Designing a minibinder for a Leptonema cyclic nucleotide-binding protein

The target was a cyclic nucleotide-binding protein from Leptonema.

Target sequence: MESTGMKLFEELGHPLSFKKGDYVYKQGQLLDDLRVYYILDGEVTLRRKYTALKSDELHYKTGEMFGILEVYLGKARITEAQCMTDVRLLAFNRVGVEKLMSSEMSVSLSIIRSLSSILRKVNRHIKELPA

Starting binder sequence: MSEDVEELKELIKEVIELIEDSSEISEDIKKIMKEILSKIDDFIDEFEKNPSALSYAIYKLFILAKILDEVSEEKEKLEEKKEKKKKK

All structures and shifts in binding described here were predicted by computer, and none was checked by experiment.

The first candidate made two changes to the binder, E48W in helix 2 and F62W in helix 3, and was flagged for a predicted loss of affinity. W48 settled against the target's M105, which the glutamate had only grazed. W62 left the phenylalanine's site among target residues I68, Y72 and L115 for L69, L73 and I78, and the binder shifted. The larger ring may not have fitted, though neither change was tested alone.

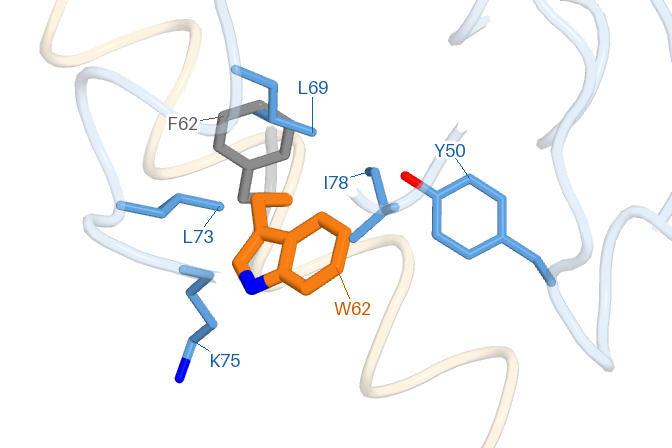
F62W near target residues L69, L73 and I78, with the old binder overlaid on the new pose, the old side chain in gray, the new in orange and the target's residues in blue. Throughout, dashed lines are the polar contacts of just the one model drawn; the discussion ignores those that don't recur across predictions.

Next came F47M in helix 2 with I58F in helix 3. Versus the starting design, this pair was predicted to bind far worse. F47 had touched the target's L109 and I112, and I58 had nestled against S108, I111 and I112. The altered binder could not be placed reliably, so crowding by the new ring is only a guess.

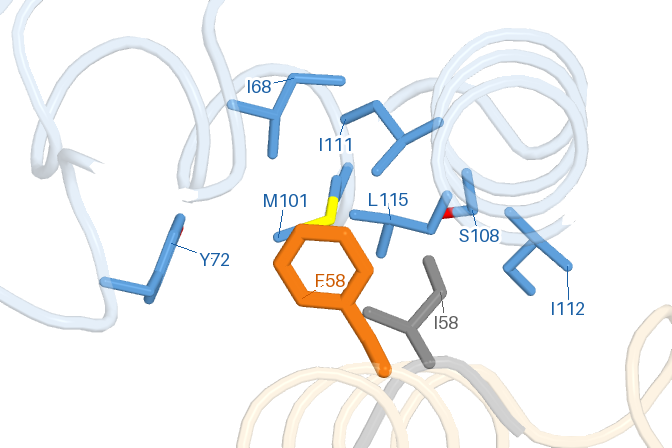
I58F among target residues including S108, I111 and I112.

Pairing F47A in helix 2 with E79V in helix 3 increased the binder's predicted affinity. A47 no longer held any lasting contact with the target, but the binder's L54 picked up the target's I112, a former partner of F47. V79 lay against the target's P130 as the glutamate had, and a small nonpolar side chain may suit that proline ring better. Either change could have been responsible, and both were carried forward as the current lead.

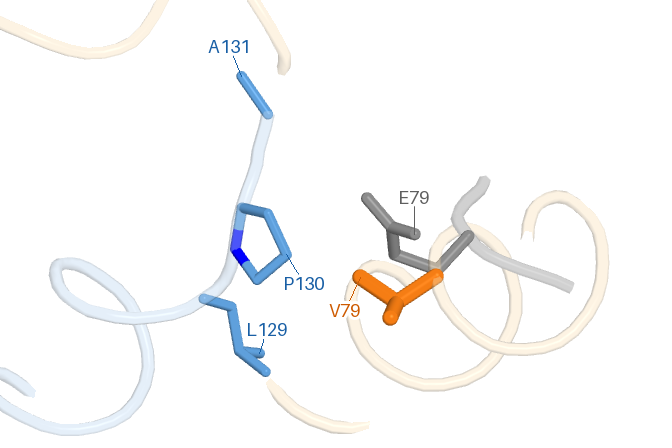
E79V beside target residues L129, P130 and A131.

Following S72M in helix 3, the binder was expected to bind much more weakly than the current lead. The serine had rested on the target's I126, while methionine also reached R48, Y50, V122 and H125. Meanwhile, helix 1 lost packing against the target's L109 and R120. The longer side chain may have acted as a wedge, gaining local contacts at the expense of the fit elsewhere.

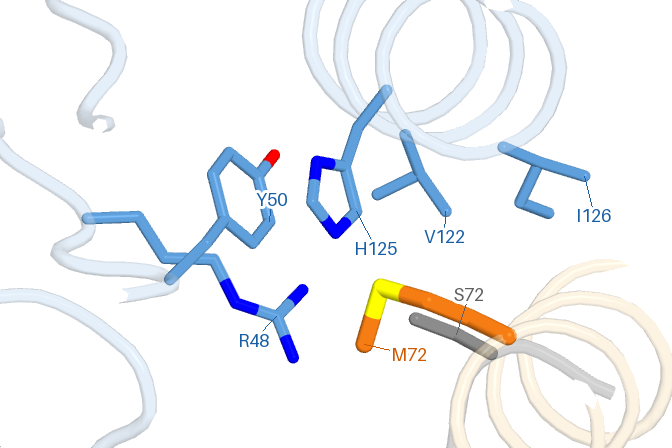
S72M with target residues R48, Y50, V122, H125 and I126.

Another candidate combined L11N in helix 1 with S72D in helix 3. All told, it was predicted to bind far more weakly. N11 hydrogen-bonded to the target's S116, S117 and R120 but gave up the leucine's contact with L119. D72 formed a salt bridge with the target's R48 and a hydrogen bond with H125. Polar groups must shed water to make such bonds, and these perhaps could not repay that cost and the lost packing.

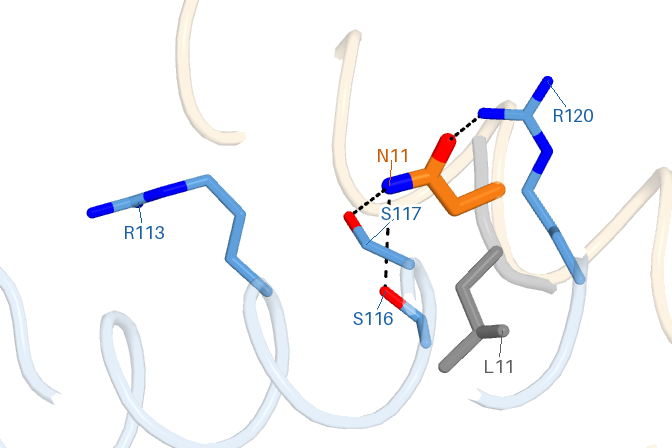
L11N near target residues S116, S117 and R120, with the old binder overlaid on the new pose.

V15I in helix 1 with L54E in helix 3 was flagged for a large predicted loss of affinity. V15 had only skimmed the target's N123, whereas L54 had sat among M105, S108, L109 and I112. No dependable structure of the new complex emerged. A charge on that mostly hydrophobic patch is the likelier cause, but the changes were not separated.

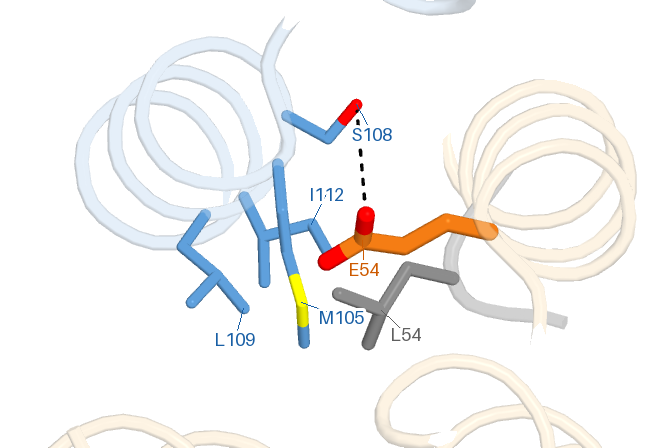
L54E with target residues M105, S108, L109 and I112.

Versus the current lead, A65Q with D69P, both in helix 3, was predicted to bind far worse. The binder adopted a different pose, with Q65 against the target's I118 where alanine had met L119. P69 lost the aspartate's contact with the target's L73 and its salt bridge to the target's K75. Proline disrupts helices and glutamine needs more room than alanine, so either could have upset the fit.

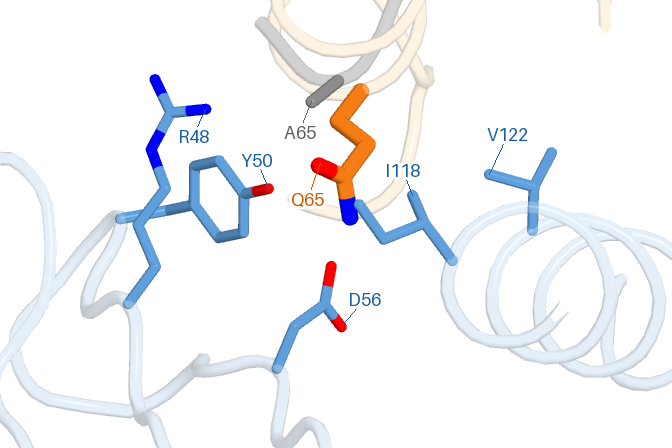
A65Q near target residues I118 and V122, with the old binder overlaid on the new pose.

Near the start of helix 1, the D4L change decreased predicted affinity. Leucine kept the aspartate's contacts with the target's L109 and R113 and added I112, while the binder's E7 switched its salt bridge from the target's R120 to R113. Removing a negative charge near these arginines may have cost more than the extra packing returned.

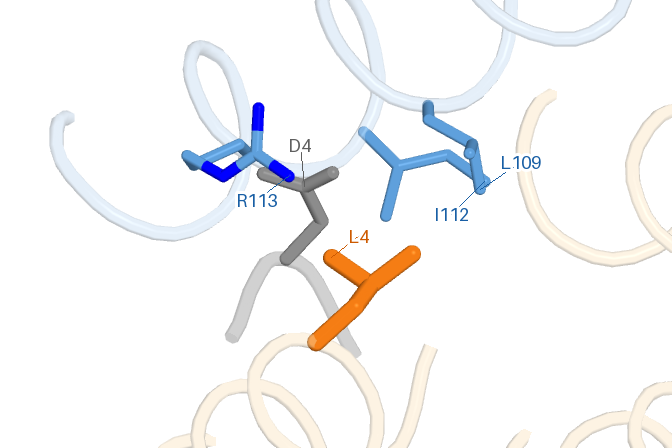
D4L beside target residues L109, I112 and R113.

Following E7W in helix 1 and K66F in helix 3, the binder was expected to bind more weakly. W7 spread over the target's R113, S117 and R120, with a backbone hydrogen bond to R120, but could not make the glutamate's salt bridge. F66 leaned on the target's L73, which lysine had hardly reached. The lost charge pairing is a plausible explanation, although F66 may also have played a part.

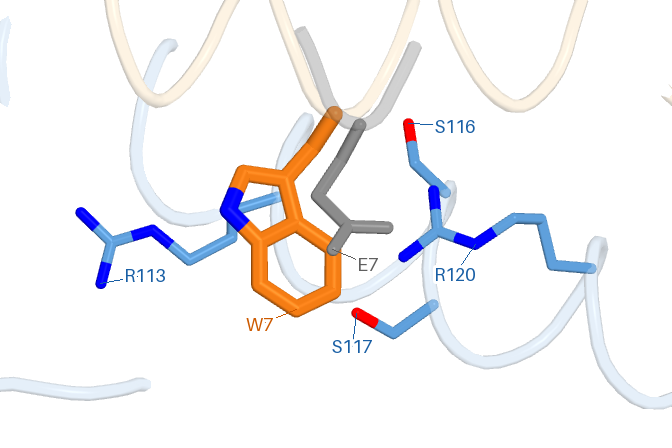
E7W with target residues R113, S116, S117 and R120.

The next candidate carried L11P in helix 1 and D69T in helix 3. Overall, its predicted binding was much weaker. P11 still touched the target's S116 and R120 but no longer L119, and the binder's A65 also came off that leucine. T69 lost the salt bridge to the target's K75. Missing packing, a missing charge and a proline within a helix could all have contributed.

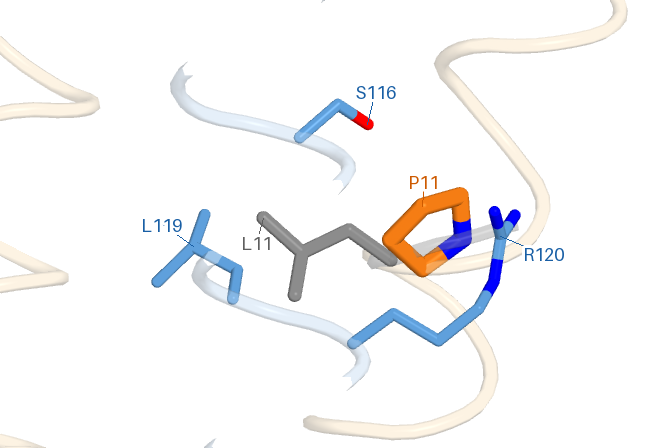
L11P with target residues S116, L119 and R120.

L11A, tried alone, was flagged for a large predicted drop in affinity. Alanine stayed in touch with the target's S116 and R120 but fell short of L119, which also lost its contacts with the binder's A65 and L68. Since alanine is comfortable in a helix, this points to the leucine side chain itself, probably as the anchor of a hydrophobic cluster around the target's L119.

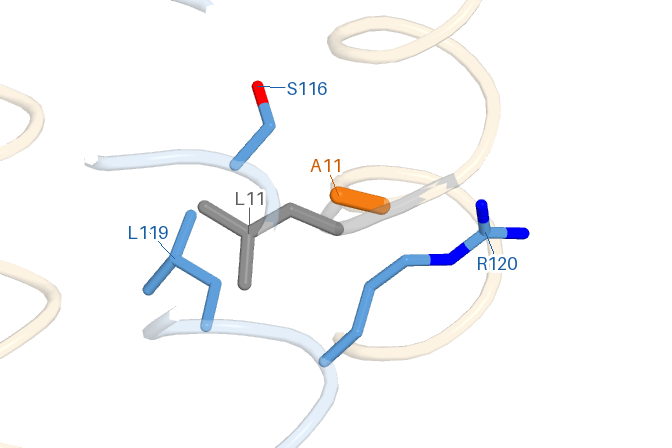
L11A with target residues S116, L119 and R120.

Compared with the current lead, F62K in helix 3 was predicted to bind far worse. Phenylalanine had filled the space between the target's I68, Y72 and L115, whereas lysine touched only Y72, and some helix 1 contacts slipped too. A flexible, charged side chain seems a poor substitute in this greasy site. Tryptophan had also failed to occupy it, suggesting that shape matters alongside hydrophobicity.

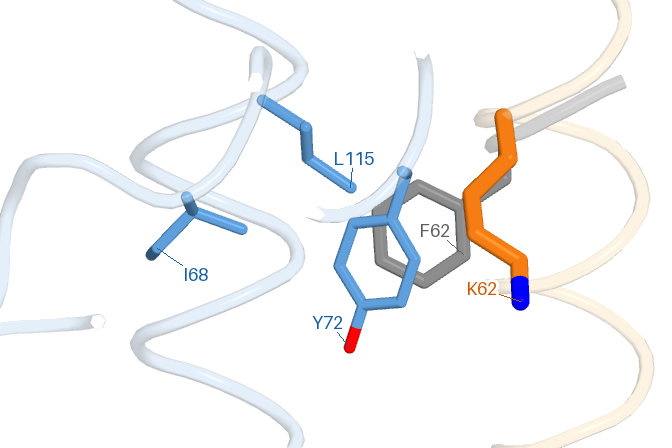
F62K among target residues I68, Y72 and L115.

Next door in helix 3, the L61E change sharply decreased predicted affinity. Leucine had lain against the target's I112 and L115, and the variant had no trustworthy placement from which to read new contacts. Burying a carboxylate against those nonpolar side chains would probably be costly.

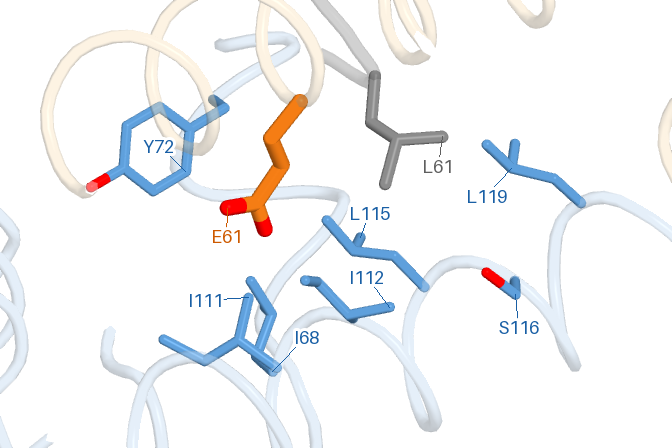
L61E near target residues I112 and L115, with the variant overlaid on the earlier design's pose.

Following L11D in helix 1 and E76T in helix 3, the binder was expected to bind much more weakly. T76 preserved the hydrogen bond to the target's H125. D11 formed a salt bridge with the target's R113 and still touched S116, but left L119 and R120 as the binder shifted. The changes were not separated, yet the result echoed the earlier replacements of L11, each of which lost the target's L119.

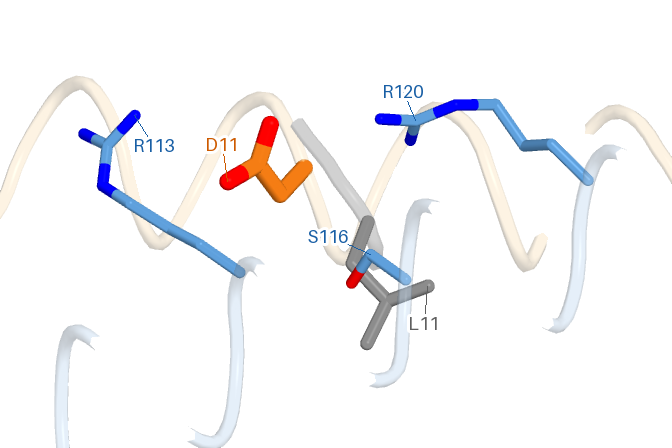
L11D near target residues R113, S116 and R120, with the old binder overlaid on the new pose.

M1A trimmed the binder's N-terminal residue, just ahead of helix 1. All told, this variant was predicted to bind far more weakly. Methionine had rested on the target's L109, while alanine made no consistent contact. The binder's L8 gained the target's L109 and R113, but its D4 lost L109, and its E7 and E10 lost R120. These rearrangements do not clearly explain so large an effect.

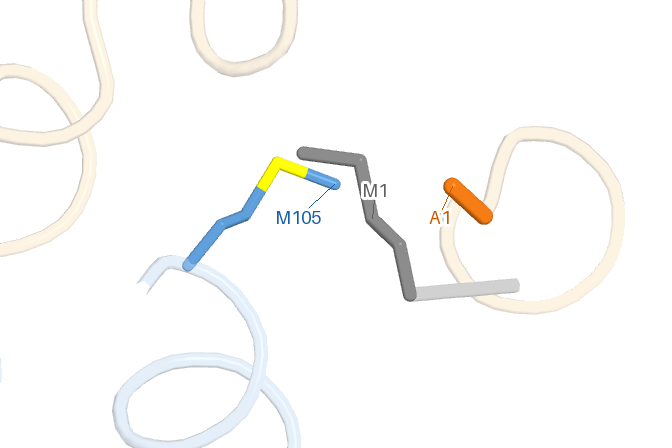
M1A and target residue M105, with the old binder overlaid on the new pose.

S55N, early in helix 3, was flagged for a predicted gain in affinity. Serine had made no stable contact with the target. Asparagine reached across to lie against the target's M101 and hydrogen-bond to both its backbone and S108. The slightly longer side chain apparently satisfied polar groups beside a hydrophobic patch without disturbing other contacts. This change joined F47A and E79V in the current lead.

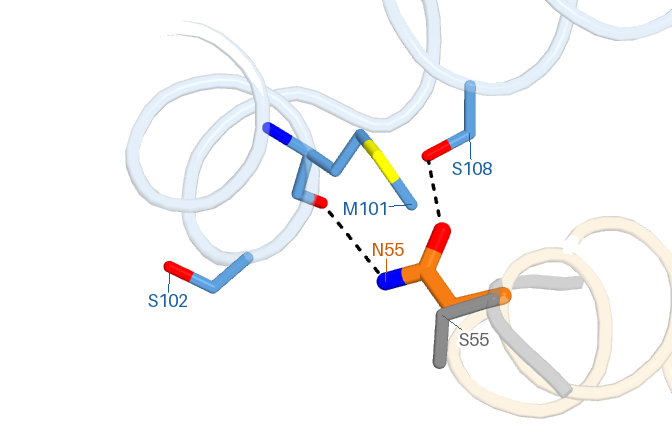
S55N with target residues M101, S102 and S108.

Versus that new lead, K75N in helix 3 was predicted to bind about equally well. The binder's lysine had hydrogen-bonded to the backbone of the target's I126 and L129 and packed against L129, whereas asparagine merely brushed them. The binder's E76 gained a contact with L129, which may have compensated. The change was not kept.

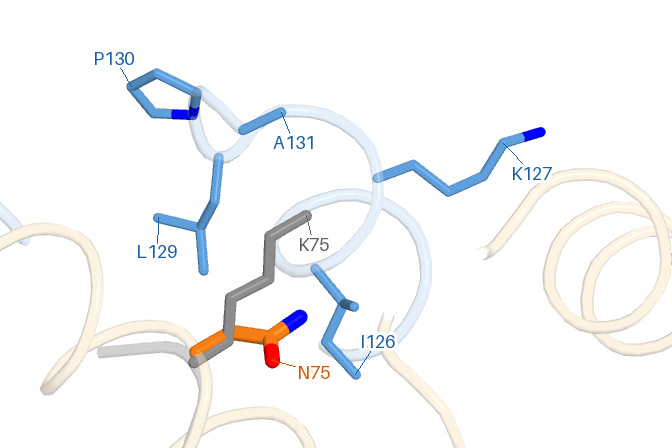
The binder's K75N change near target residues I126, L129 and P130.

The best design overall carried F47A, S55N and E79V. It was predicted to bind far better than the starting design, and its interface was modelled with confidence.

Final binder sequence: MSEDVEELKELIKEVIELIEDSSEISEDIKKIMKEILSKIDDFIDEAEKNPSALNYAIYKLFILAKILDEVSEEKEKLVEKKEKKKKK

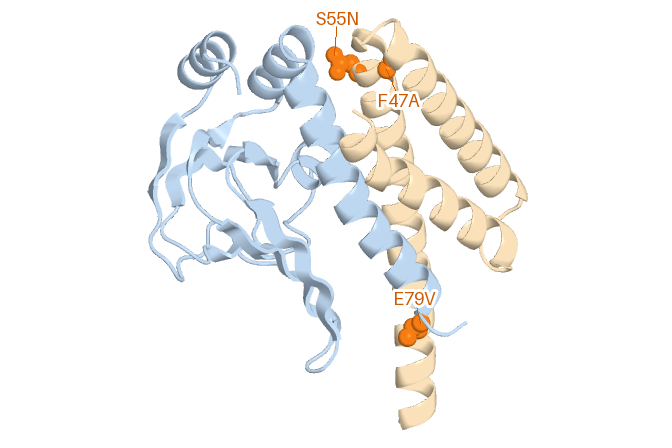
The whole final complex, with the target in pale blue, the binder in pale orange and the side chains that differ from the start as orange spheres.

For this target, the predictions favor a well-fitted hydrophobic face along the helix that carries the target's L109, I112, L115 and L119. The clearest evidence is for the binder's leucine at 11 against the target's L119, leucine at 61 against I112, and phenylalanine at 62 among I68, Y72 and L115. The binder's L54, I58 and A65 belong to the same face, although they were only changed in pairs. Methionine at position 1 was also favored, for less obvious reasons.

Around that core, the predictions favor asparagine at binder position 55 to bond with the target's M101 and S108, and a small serine at 72. They also support keeping acidic side chains at binder positions 4 and 7, near the target's R113 and R120, and at 69, opposite the target's K75, though only position 4 was tested alone. Alanine at 47 and valine at 79 helped as a pair, and binder position 75 accepted either lysine or asparagine.

The changes to avoid, by these predictions, are charged or shortened side chains in the hydrophobic core, prolines within the helices, and extra bulk at 72 and possibly at 58, 62 and 65. New contacts alone were a poor guide, since several candidates gained them while giving up existing ones and were predicted to bind worse.